An antibody Fv against a Nocardioides immunity protein

A glutamate on an arginine-rich helix sits at the heart of this binding site. It belongs to our target, a contact-dependent growth inhibition system immunity protein from Nocardioides. Every structure and effect here came from computer prediction, and real binding may differ.

The target sequence: MERARSDMPPTPEKTPALCQFLGAYLHQDWPIEFDDEWAALDRFIEESAELASHLPIEIESALGEHHAESDLRAFLVAQGCNYVPDPDKGGYRGWLTEIARRVEATLARDNRS

The starting antibody: VH: QVQLQESGPGLVKPSETLSLTCAVSGYSIRSFVRLGWIRQPPGKGLEWIGSIYGSGRTHYNPSLKSRVTISVDTSKNQFSLKLSSVTAADTAVYYCAGEDDSPPGFSNWGQGTLVTVSS VL: QSVLTQPPSVSAAPGQKVTISCSGSSSNIGSHEVSWYQQLPGTAPKLLIYDDNKRPSGIPDRFSGSKSGTSATLGITGLQTGDEADYYCGTTDYAGNTVFGGGTKLEIK

Computed backbone of the complex, before any changes:
């Protein structure tokens, strides 16, 4: 049985920014397009600033709902994530926390200019 | 010059809610990466209570998080702390603080306000 | 019992130098930048060092910071009586929590 396009599960309506970032920017071929995962995030912020600004709240909610790394991985892979964080450097929890920090630093810089 | 100033009742009864406001002048609170509340029991060290970010995200000290609410009112350039169900152990000097992205760290602090929890 | 360990006190004479240590783990100091705060008696803390080793504007260069592995060090040279204060290290852990050391009282004889 064949499907017309990727069968990524629909985003839960409460994490639309995370779903868009993971599915559209950290897709299966992301390393061809981006030098690293941060370049992917920068592009998402550049192209969809308003949507990206919701990432920190969505991430906080996701981290509150998924405590174990295996639960986080399953949730994020279901959103289309093909990036695998180093488990020795904080895993998915540490990586998502850093995403939120980077978005928040960008918002603060934008509000100063 | 940036100034932060805590305000609120200095005496709170046990089991009630401690409520403080931090007024920010000389700088938009939206320009801070994060805004925080830190407390210091008399003669003791600093304890981070929680933070709120420009995104609206809140993150609380796990030992307190069920009792903490931090919120922001950008139109008044203020943010607030509510700490519910207080006991004598919550007696402390309470500081509000802000972190801008250069330098990282709490770069601006209020003068602090003592809150005593007593009957 | 602080997540970050500092000596409770250090002392020295005017003009001397001291170092204050801050010991953590791979989940905090080993993963994130360290800041240092000075708290003069009866006042609020003031940011003294950020980003491991940088000084905010207005902090003299006799204050220095360094980090190696999971430990950080604050150095103060040319000690003055006005340096008598409590000093705190701070950082962020993997979960985004802010953590402080227990503080070090610097006494100037």
């Amino acid at each position: 049985m064949e499907r017309a396009r990727s069968d990524m599960p629909p985003t839960p309506e409460k994490t639309p920014a995370l779903c868009q970032f993971l599915g559209a920017y950290l897709h299966q071929d992301w390393p061809i397009e981006f030098d690293d995962e941060w370049a992917a995030l920068d592009r998402f912020i550049e192209e969809s600033a308003e949507l990206a600004s919701h990432l920190p709240i969505e991430i906080e909610s996701a981290l509150g709902e998924h405590h174990a790394e295996s639960d986080l991985r399953a949730f994020l892979v279901a959103q289309g994530c093909n990036y695998v964080p180093d488990p020795d450097k904080g895993g998915y929890r540490g990586w998502l926390t850093e995403i939120a920090r980077r978005v928040e630093a960008t918002l603060a810089r934008d509000n100063r200019s | 010059q940036v100034q932060l100033q805590e305000s609120g009742p200095g005496l709170v009864k046990p089991s009630e809610t401690l409520s403080l406001t931090c007024a920010v002048s000389g700088y938009s609170i939206r320009s801070f990466v994060r805004l925080g509340w830190i407390r210091q029991p008399p003669g003791k060290g600093l304890e981070w209570i929680g933070s709120i970010y420009g995104s609206g995200r809140t993150h609380y000290n796990p030992s307190l998080k069920s009792r903490v609410t931090i919120s922001v009112d950008t139109s008044k350039n203020q943010f607030s702390l509510k700490l519910s169900s207080v006991t004598a152990a919550d007696t402390a000097v309470y500081y509000c603080a802000g972190e801008d992205d250069s330098p990282p760290g709490f770069s601006n602090w209020g003068q602090g306000t003592l809150v005593t929890v007593s009957s | 019992q602080s997540v970050l360990t500092q000596p409770p006190s250090v002392s020295a004479a005017p003009g001397q130098k001291v170092t204050i240590s801050c010991s953590g783990s791979s989940s905090n100091i080993g993963s994130h930048e360290v800041s240092w705060y000075q708290q003069l008696p009866g006042t609020a803390p003031k940011l003294l060092i950020y980003d491991d080793n940088k000084r905010p504007s207005g902090i003299p260069d006799r204050f220095s910071g360094s980090k190696s592995g999971t430990s950080a060090t604050l150095g103060i040279t040319g000690l003055q009586t006005g340096d008598e204060a409590d000093y705190y290290c701070g950082t962020t852990d993997y979960a985004g929590n802010t953590v402080f050391g227990g503080g070090t009282k610097l006494e100037i004889k």

Residues are numbered sequentially along each chain, without an antibody numbering scheme. Our glutamate, target Glu104, began surrounded by heavy-chain Val33, Tyr53, Ser55 and Arg57, with the arginine also reaching target Glu60. Heavy-chain CDR-H1 held target Asn111 and Arg112, while heavy-chain Asp101 paired with target Arg109 and Arg112. Each variant was built on, and compared with, the best design so far, which I call the working design.

We begin with heavy-chain G54N, in CDR-H2, which was predicted to be advantageous. The glycine had made no lasting contact, whereas the asparagine hydrogen-bonded to the backbone of target Glu104. That new bond plausibly outweighed losses at target Glu60, where heavy-chain Arg57 gave up its salt bridge and His59 let go. The swap was kept.

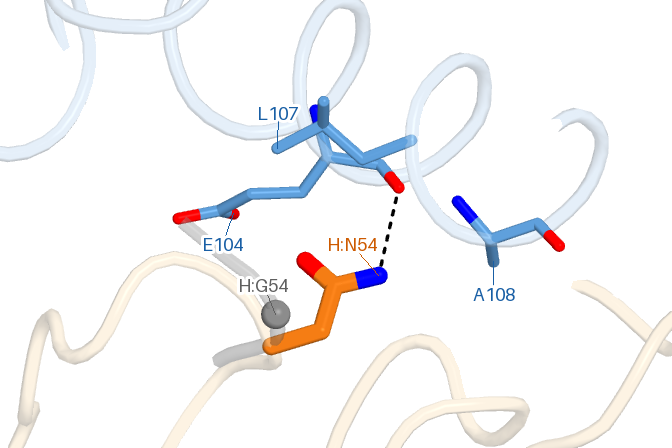
Heavy-chain G54N beside target Glu104, Leu107 and Ala108, with the old side chain gray, the new one orange and target residues blue. Each close-up shows one of several predicted models, with close polar atoms joined by dashes; some don't hold up in repeat predictions, and the text doesn't count them.

Light-chain Y94I, in CDR-L3, ranked better. The tyrosine had rested on target Gly90, and the isoleucine found no consistent partner at this stage. Elsewhere, heavy-chain His59 regained its hydrogen bond to target Glu60, and heavy-chain Asp101 engaged target Ala105 and Arg109. Perhaps removing the ring let the heavy chain settle. This became the working design.

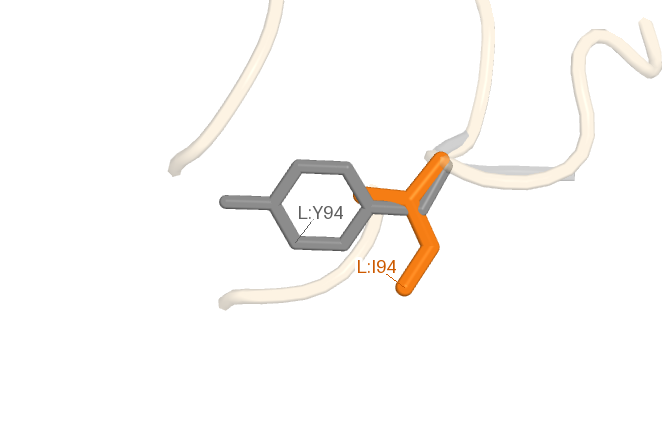
Light-chain Y94I, with the old binder overlaid on the new pose and no target residue near enough to draw.

Heavy-chain P104R with light-chain A95N gave a predicted gain. Neither old residue had held the target. The CDR-H3 arginine formed a salt bridge with target Glu98 and lay along target Arg101, despite the positive charges there and on Arg102. The CDR-L3 asparagine only grazed target Arg93. Heavy-chain Val33 and Glu99 also picked up target Arg101, the latter through a salt bridge. Both swaps went forward, sharing the credit.

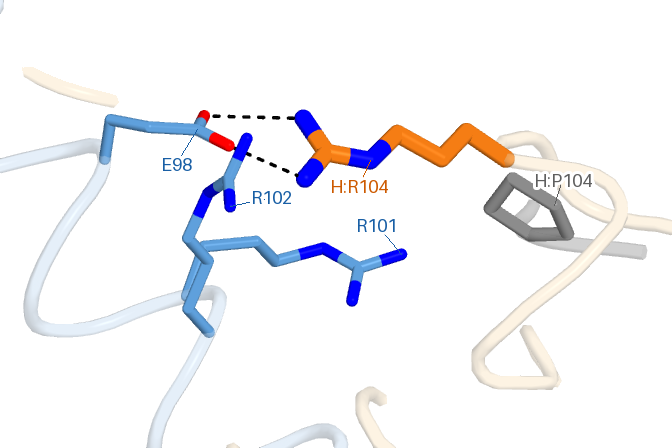
Heavy-chain P104R among target Glu98, Arg101 and Arg102.

Heavy-chain R57F/R104E was predicted to be severely damaging. Arg57, in CDR-H2, had by now been bridging target Glu60 and Glu104 again, and Arg104 had paired with target Glu98. The variant could not be placed reliably, so its contacts are unknown. Still, phenylalanine cannot form salt bridges, and a glutamate would be expected to repel target Glu98.

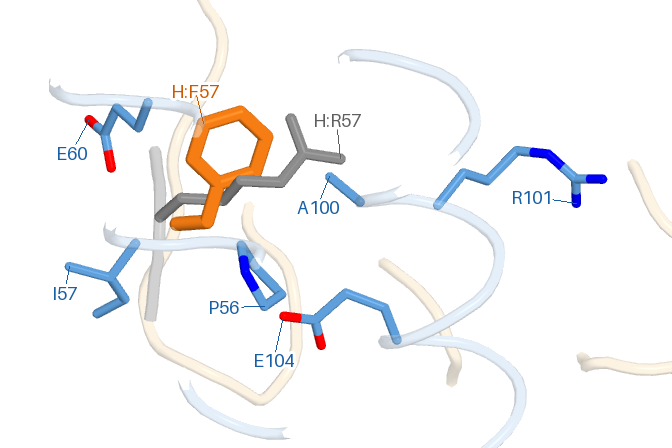
Heavy-chain R57F with target Pro56, Ile57, Glu60, Ala100, Arg101 and Glu104.

Light-chain H32F, in CDR-L1, was predicted to be tolerated, ranking about level. The histidine had no regular partner, and the phenylalanine settled against target Gly94. A glycine leaves room for a ring on a helix surface, but this contact apparently added little, and the histidine stayed.

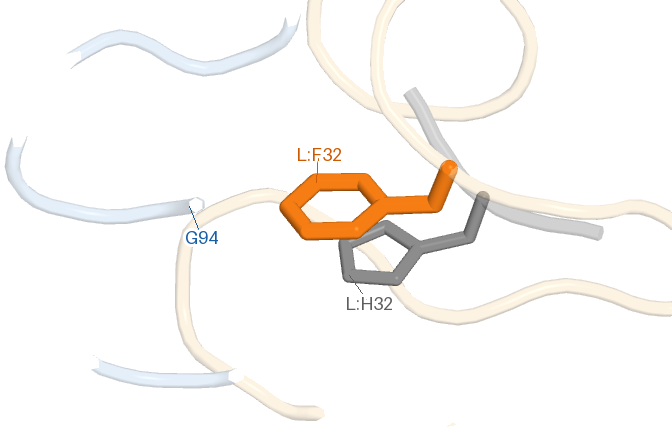
Light-chain H32F next to target Gly94.

Heavy-chain G56S/D100M brought a large predicted loss, with no dependable pose. Gly56, in CDR-H2, had brushed target Ile57, and Asp100, in CDR-H3, had hydrogen-bonded through its backbone to target Arg101. Serine might strain a turn that suits glycine, and methionine removes a negative charge near a basic helix, but we cannot separate the two effects.

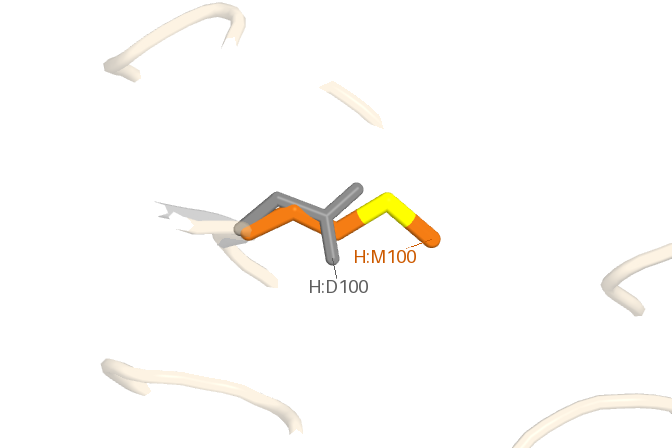
Heavy-chain D100M overlaid on the earlier design's pose, with no target residue near enough to draw.

Heavy-chain R104F with light-chain V34M was predicted to bind more weakly. The phenylalanine still lay against target Arg101, but the salt bridge to target Glu98 was gone. Heavy-chain Glu99 lost its bridge to target Arg101 too, and heavy-chain Val33 slipped off target Arg101 and Ala105. Light-chain position 34 had no stable contact either way. The lost charge pairs are a likely cause, though the methionine could have acted indirectly.

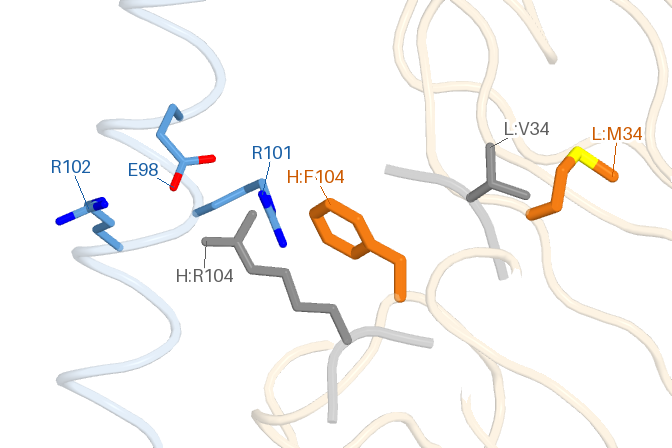
Heavy-chain R104F and light-chain V34M, with target Glu98, Arg101 and Arg102.

Heavy-chain R57K, on its own, ranked far worse and could not be positioned with confidence. This is instructive, because lysine keeps the positive charge. Arginine's longer reach and broad guanidinium group can span target Glu60 and Glu104, and lysine's compact amine probably could not do the same.

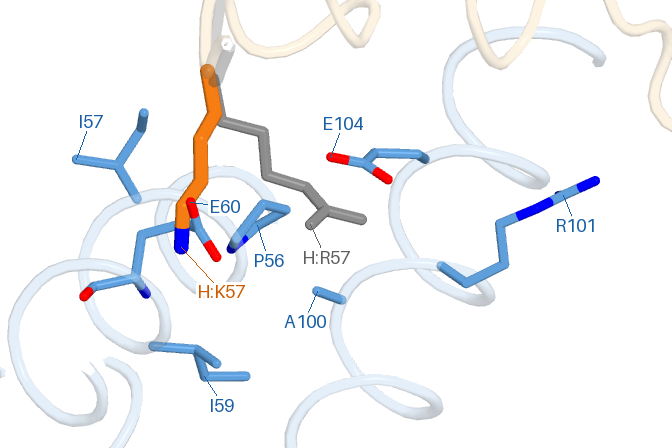
Heavy-chain R57K overlaid on the earlier design's pose, near target Pro56, Glu60 and Glu104.

For heavy-chain Y53D/R57K, the prediction was again a heavy loss, with the binding mode unresolved. Tyr53, in CDR-H2, had leaned on target Glu104, so aspartate would put acid beside acid. Since R57K was already so costly alone, however, we learn little about the tyrosine.

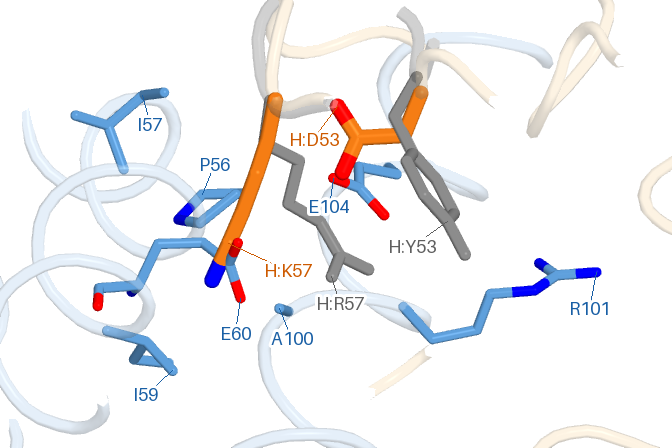
Heavy-chain Y53D/R57K overlaid on the earlier design's pose, near target Glu60, Arg101 and Glu104.

Heavy-chain F32I/R57P was predicted to be very harmful, and no trustworthy complex emerged. Phe32, in CDR-H1, had only skimmed target Ala108. Proline at 57 removes the charge that met target Glu60 and Glu104 and constrains the backbone, which could suffice to explain the result, leaving the isoleucine's role unknown.

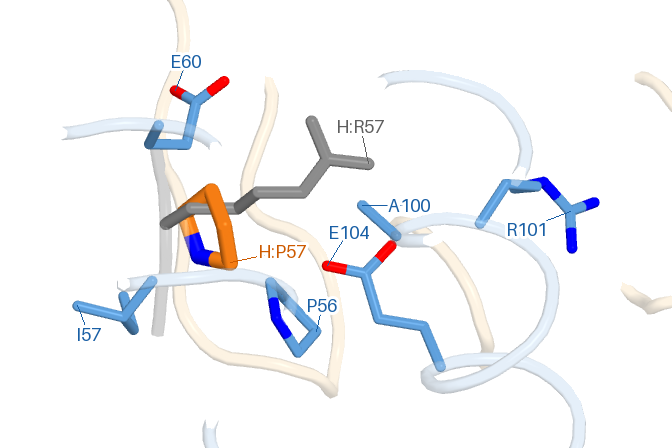
Heavy-chain R57P overlaid on the earlier design's pose, near target Ile57, Glu60 and Glu104.

Heavy-chain N54K/R57K ranked much worse, its placement uncertain. Asn54 had been bonding to the backbone of target Glu104 and nestling against that residue and Leu107. A long lysine might fit poorly there, but R57K masks its effect. At least we can say that a second lysine did not rescue the first.

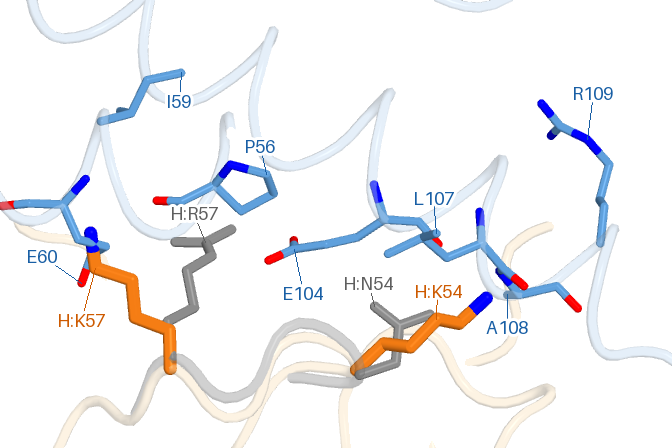
Heavy-chain N54K/R57K overlaid on the earlier design's pose, near target Glu60, Glu104 and Leu107.

Heavy-chain R57F/D100Y was predicted to bind far more weakly. Here we have contacts to inspect. Phe57 touched target Glu60, but the salt bridges to Glu60 and Glu104 had vanished, while Tyr100 preserved the backbone hydrogen bond to target Arg101. Heavy-chain Asn54 and Ser55 rearranged, bonding to target Glu104 through their backbones, and Ser55 left target Pro56. Those bonds seem not to have compensated for the charges removed by the two swaps.

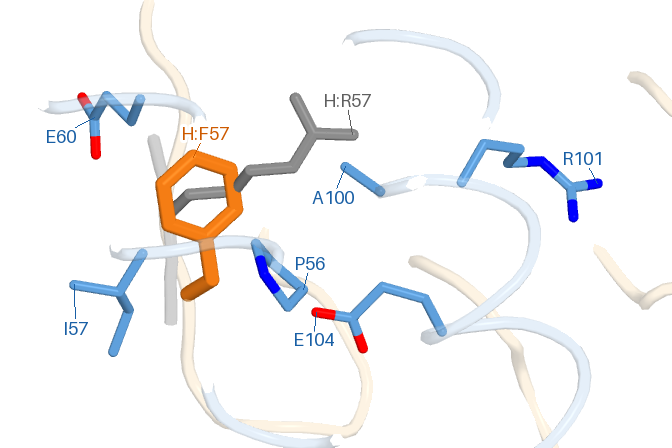
Heavy-chain R57F facing target Pro56, Ile57, Glu60, Ala100, Arg101 and Glu104.

Heavy-chain R30K, in CDR-H1, was predicted to be harmless, with no real gain. Lysine lay against target Asn111 as arginine had, and heavy-chain Ser28 and Ser31 added hydrogen bonds to that residue. Unlike Arg57, this arginine had no salt bridge to lose, which may explain the tolerance. The working design was unchanged.

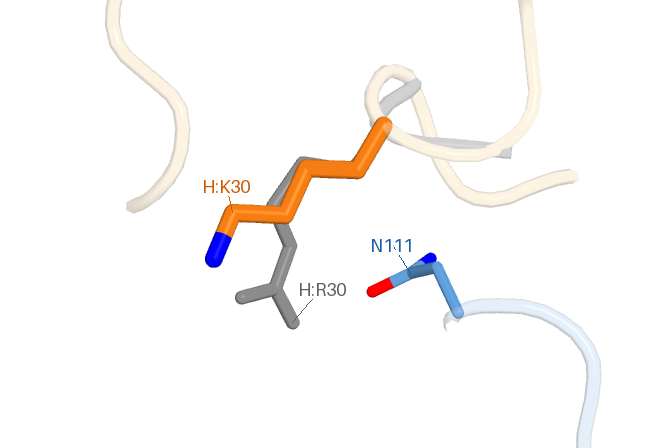
Heavy-chain R30K beside target Asn111.

A large predicted loss followed heavy-chain F32P. The phenylalanine had only a faint contact with target Ala108, and the proline had equally faint ones with Ala108 and Arg112. Yet heavy-chain Val33 lost target Arg101, and heavy-chain Asn54 traded its grip on target Glu104 for a backbone-independent role near Asn111, to which it hydrogen-bonded. I infer that Phe32 supports the shape of the loops, and that proline disturbed it.

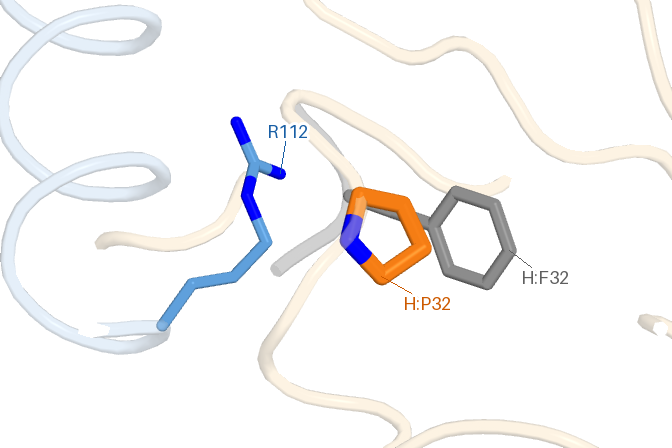
Heavy-chain F32P near target Arg112.

Heavy-chain S55Y/T58H, both in CDR-H2, was predicted to be strongly damaging and yielded no credible pose. Ser55 had fitted against target Pro56 and Glu104, hydrogen-bonding to the glutamate, while Thr58 just brushed target Glu60. Tyrosine may be too bulky for the serine's niche, although the histidine could share the blame.

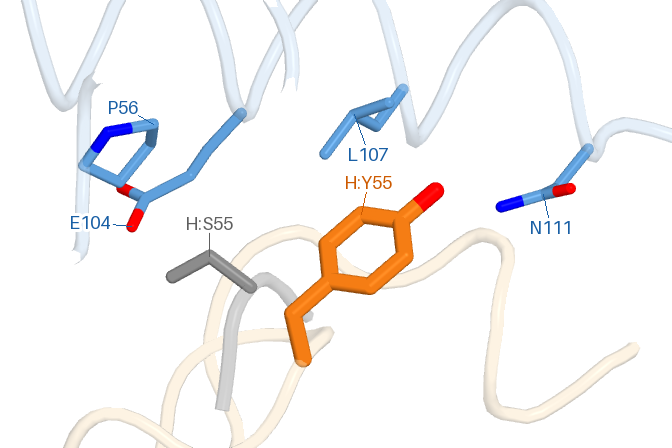
Heavy-chain S55Y overlaid on the earlier design's pose, among target Pro56, Glu104, Leu107 and Asn111.

Light-chain S31A, in CDR-L1, was predicted to be helpful. Serine had grazed target Gly90, and alanine grazed Lys89 as well, which hardly explains a gain. Next door, however, light-chain His32 now hydrogen-bonded to the backbone of target Gly94 and rested against Gly94 and Thr97. Dropping the hydroxyl may have let the loop sit closer. The swap was kept.

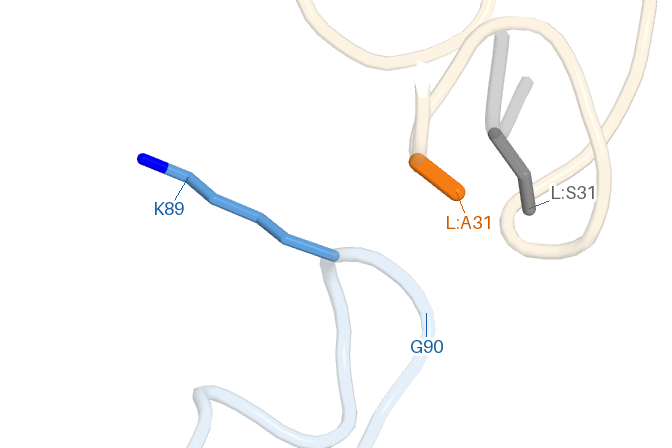
Light-chain S31A beside target Lys89 and Gly90.

That was the best design overall, carrying heavy-chain G54N/P104R and light-chain S31A/Y94I/A95N. It ranked far better than the start, with a confidently predicted interface. In it, light-chain Ile94 had come to lie against target Gly90, Arg93 and Gly94, and light-chain Asn95 hydrogen-bonded to target Arg93.

The final sequence: VH: QVQLQESGPGLVKPSETLSLTCAVSGYSIRSFVRLGWIRQPPGKGLEWIGSIYNSGRTHYNPSLKSRVTISVDTSKNQFSLKLSSVTAADTAVYYCAGEDDSPRGFSNWGQGTLVTVSS VL: QSVLTQPPSVSAAPGQKVTISCSGSSSNIGAHEVSWYQQLPGTAPKLLIYDDNKRPSGIPDRFSGSKSGTSATLGITGLQTGDEADYYCGTTDINGNTVFGGGTKLEIK

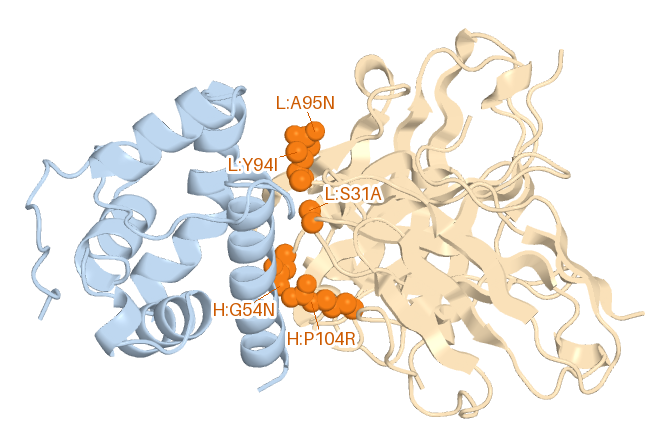
The whole final complex, with the target pale blue, the binder pale orange and side chains that differ from the start as orange spheres.

So what does this target want? Above all, the predictions favor arginine at heavy-chain 57, spanning target Glu60 and Glu104. Around target Glu104, they favor asparagine at heavy-chain 54 to meet the backbone, with Tyr53 and the small Ser55 retained, though those two were never changed alone. In CDR-H3 they favor matched charges: heavy-chain Arg104 for target Glu98, and heavy-chain Glu99, Asp100 and Asp101 for target Arg101, Arg109 and Arg112. On the light chain, they favor alanine at 31 and isoleucine over tyrosine at 94, along with the asparagine at 95 that arrived with heavy-chain Arg104.

There was predicted latitude for lysine at heavy-chain 30 and phenylalanine at light-chain 32. The predictions argue against replacing heavy-chain Arg57, even with lysine, and against proline at heavy-chain 32, where a residue hardly in contact with the target still appeared to matter. Less certainly, since those swaps came in pairs, they discourage bulk at heavy-chain 55 and stripping charges from CDR-H3.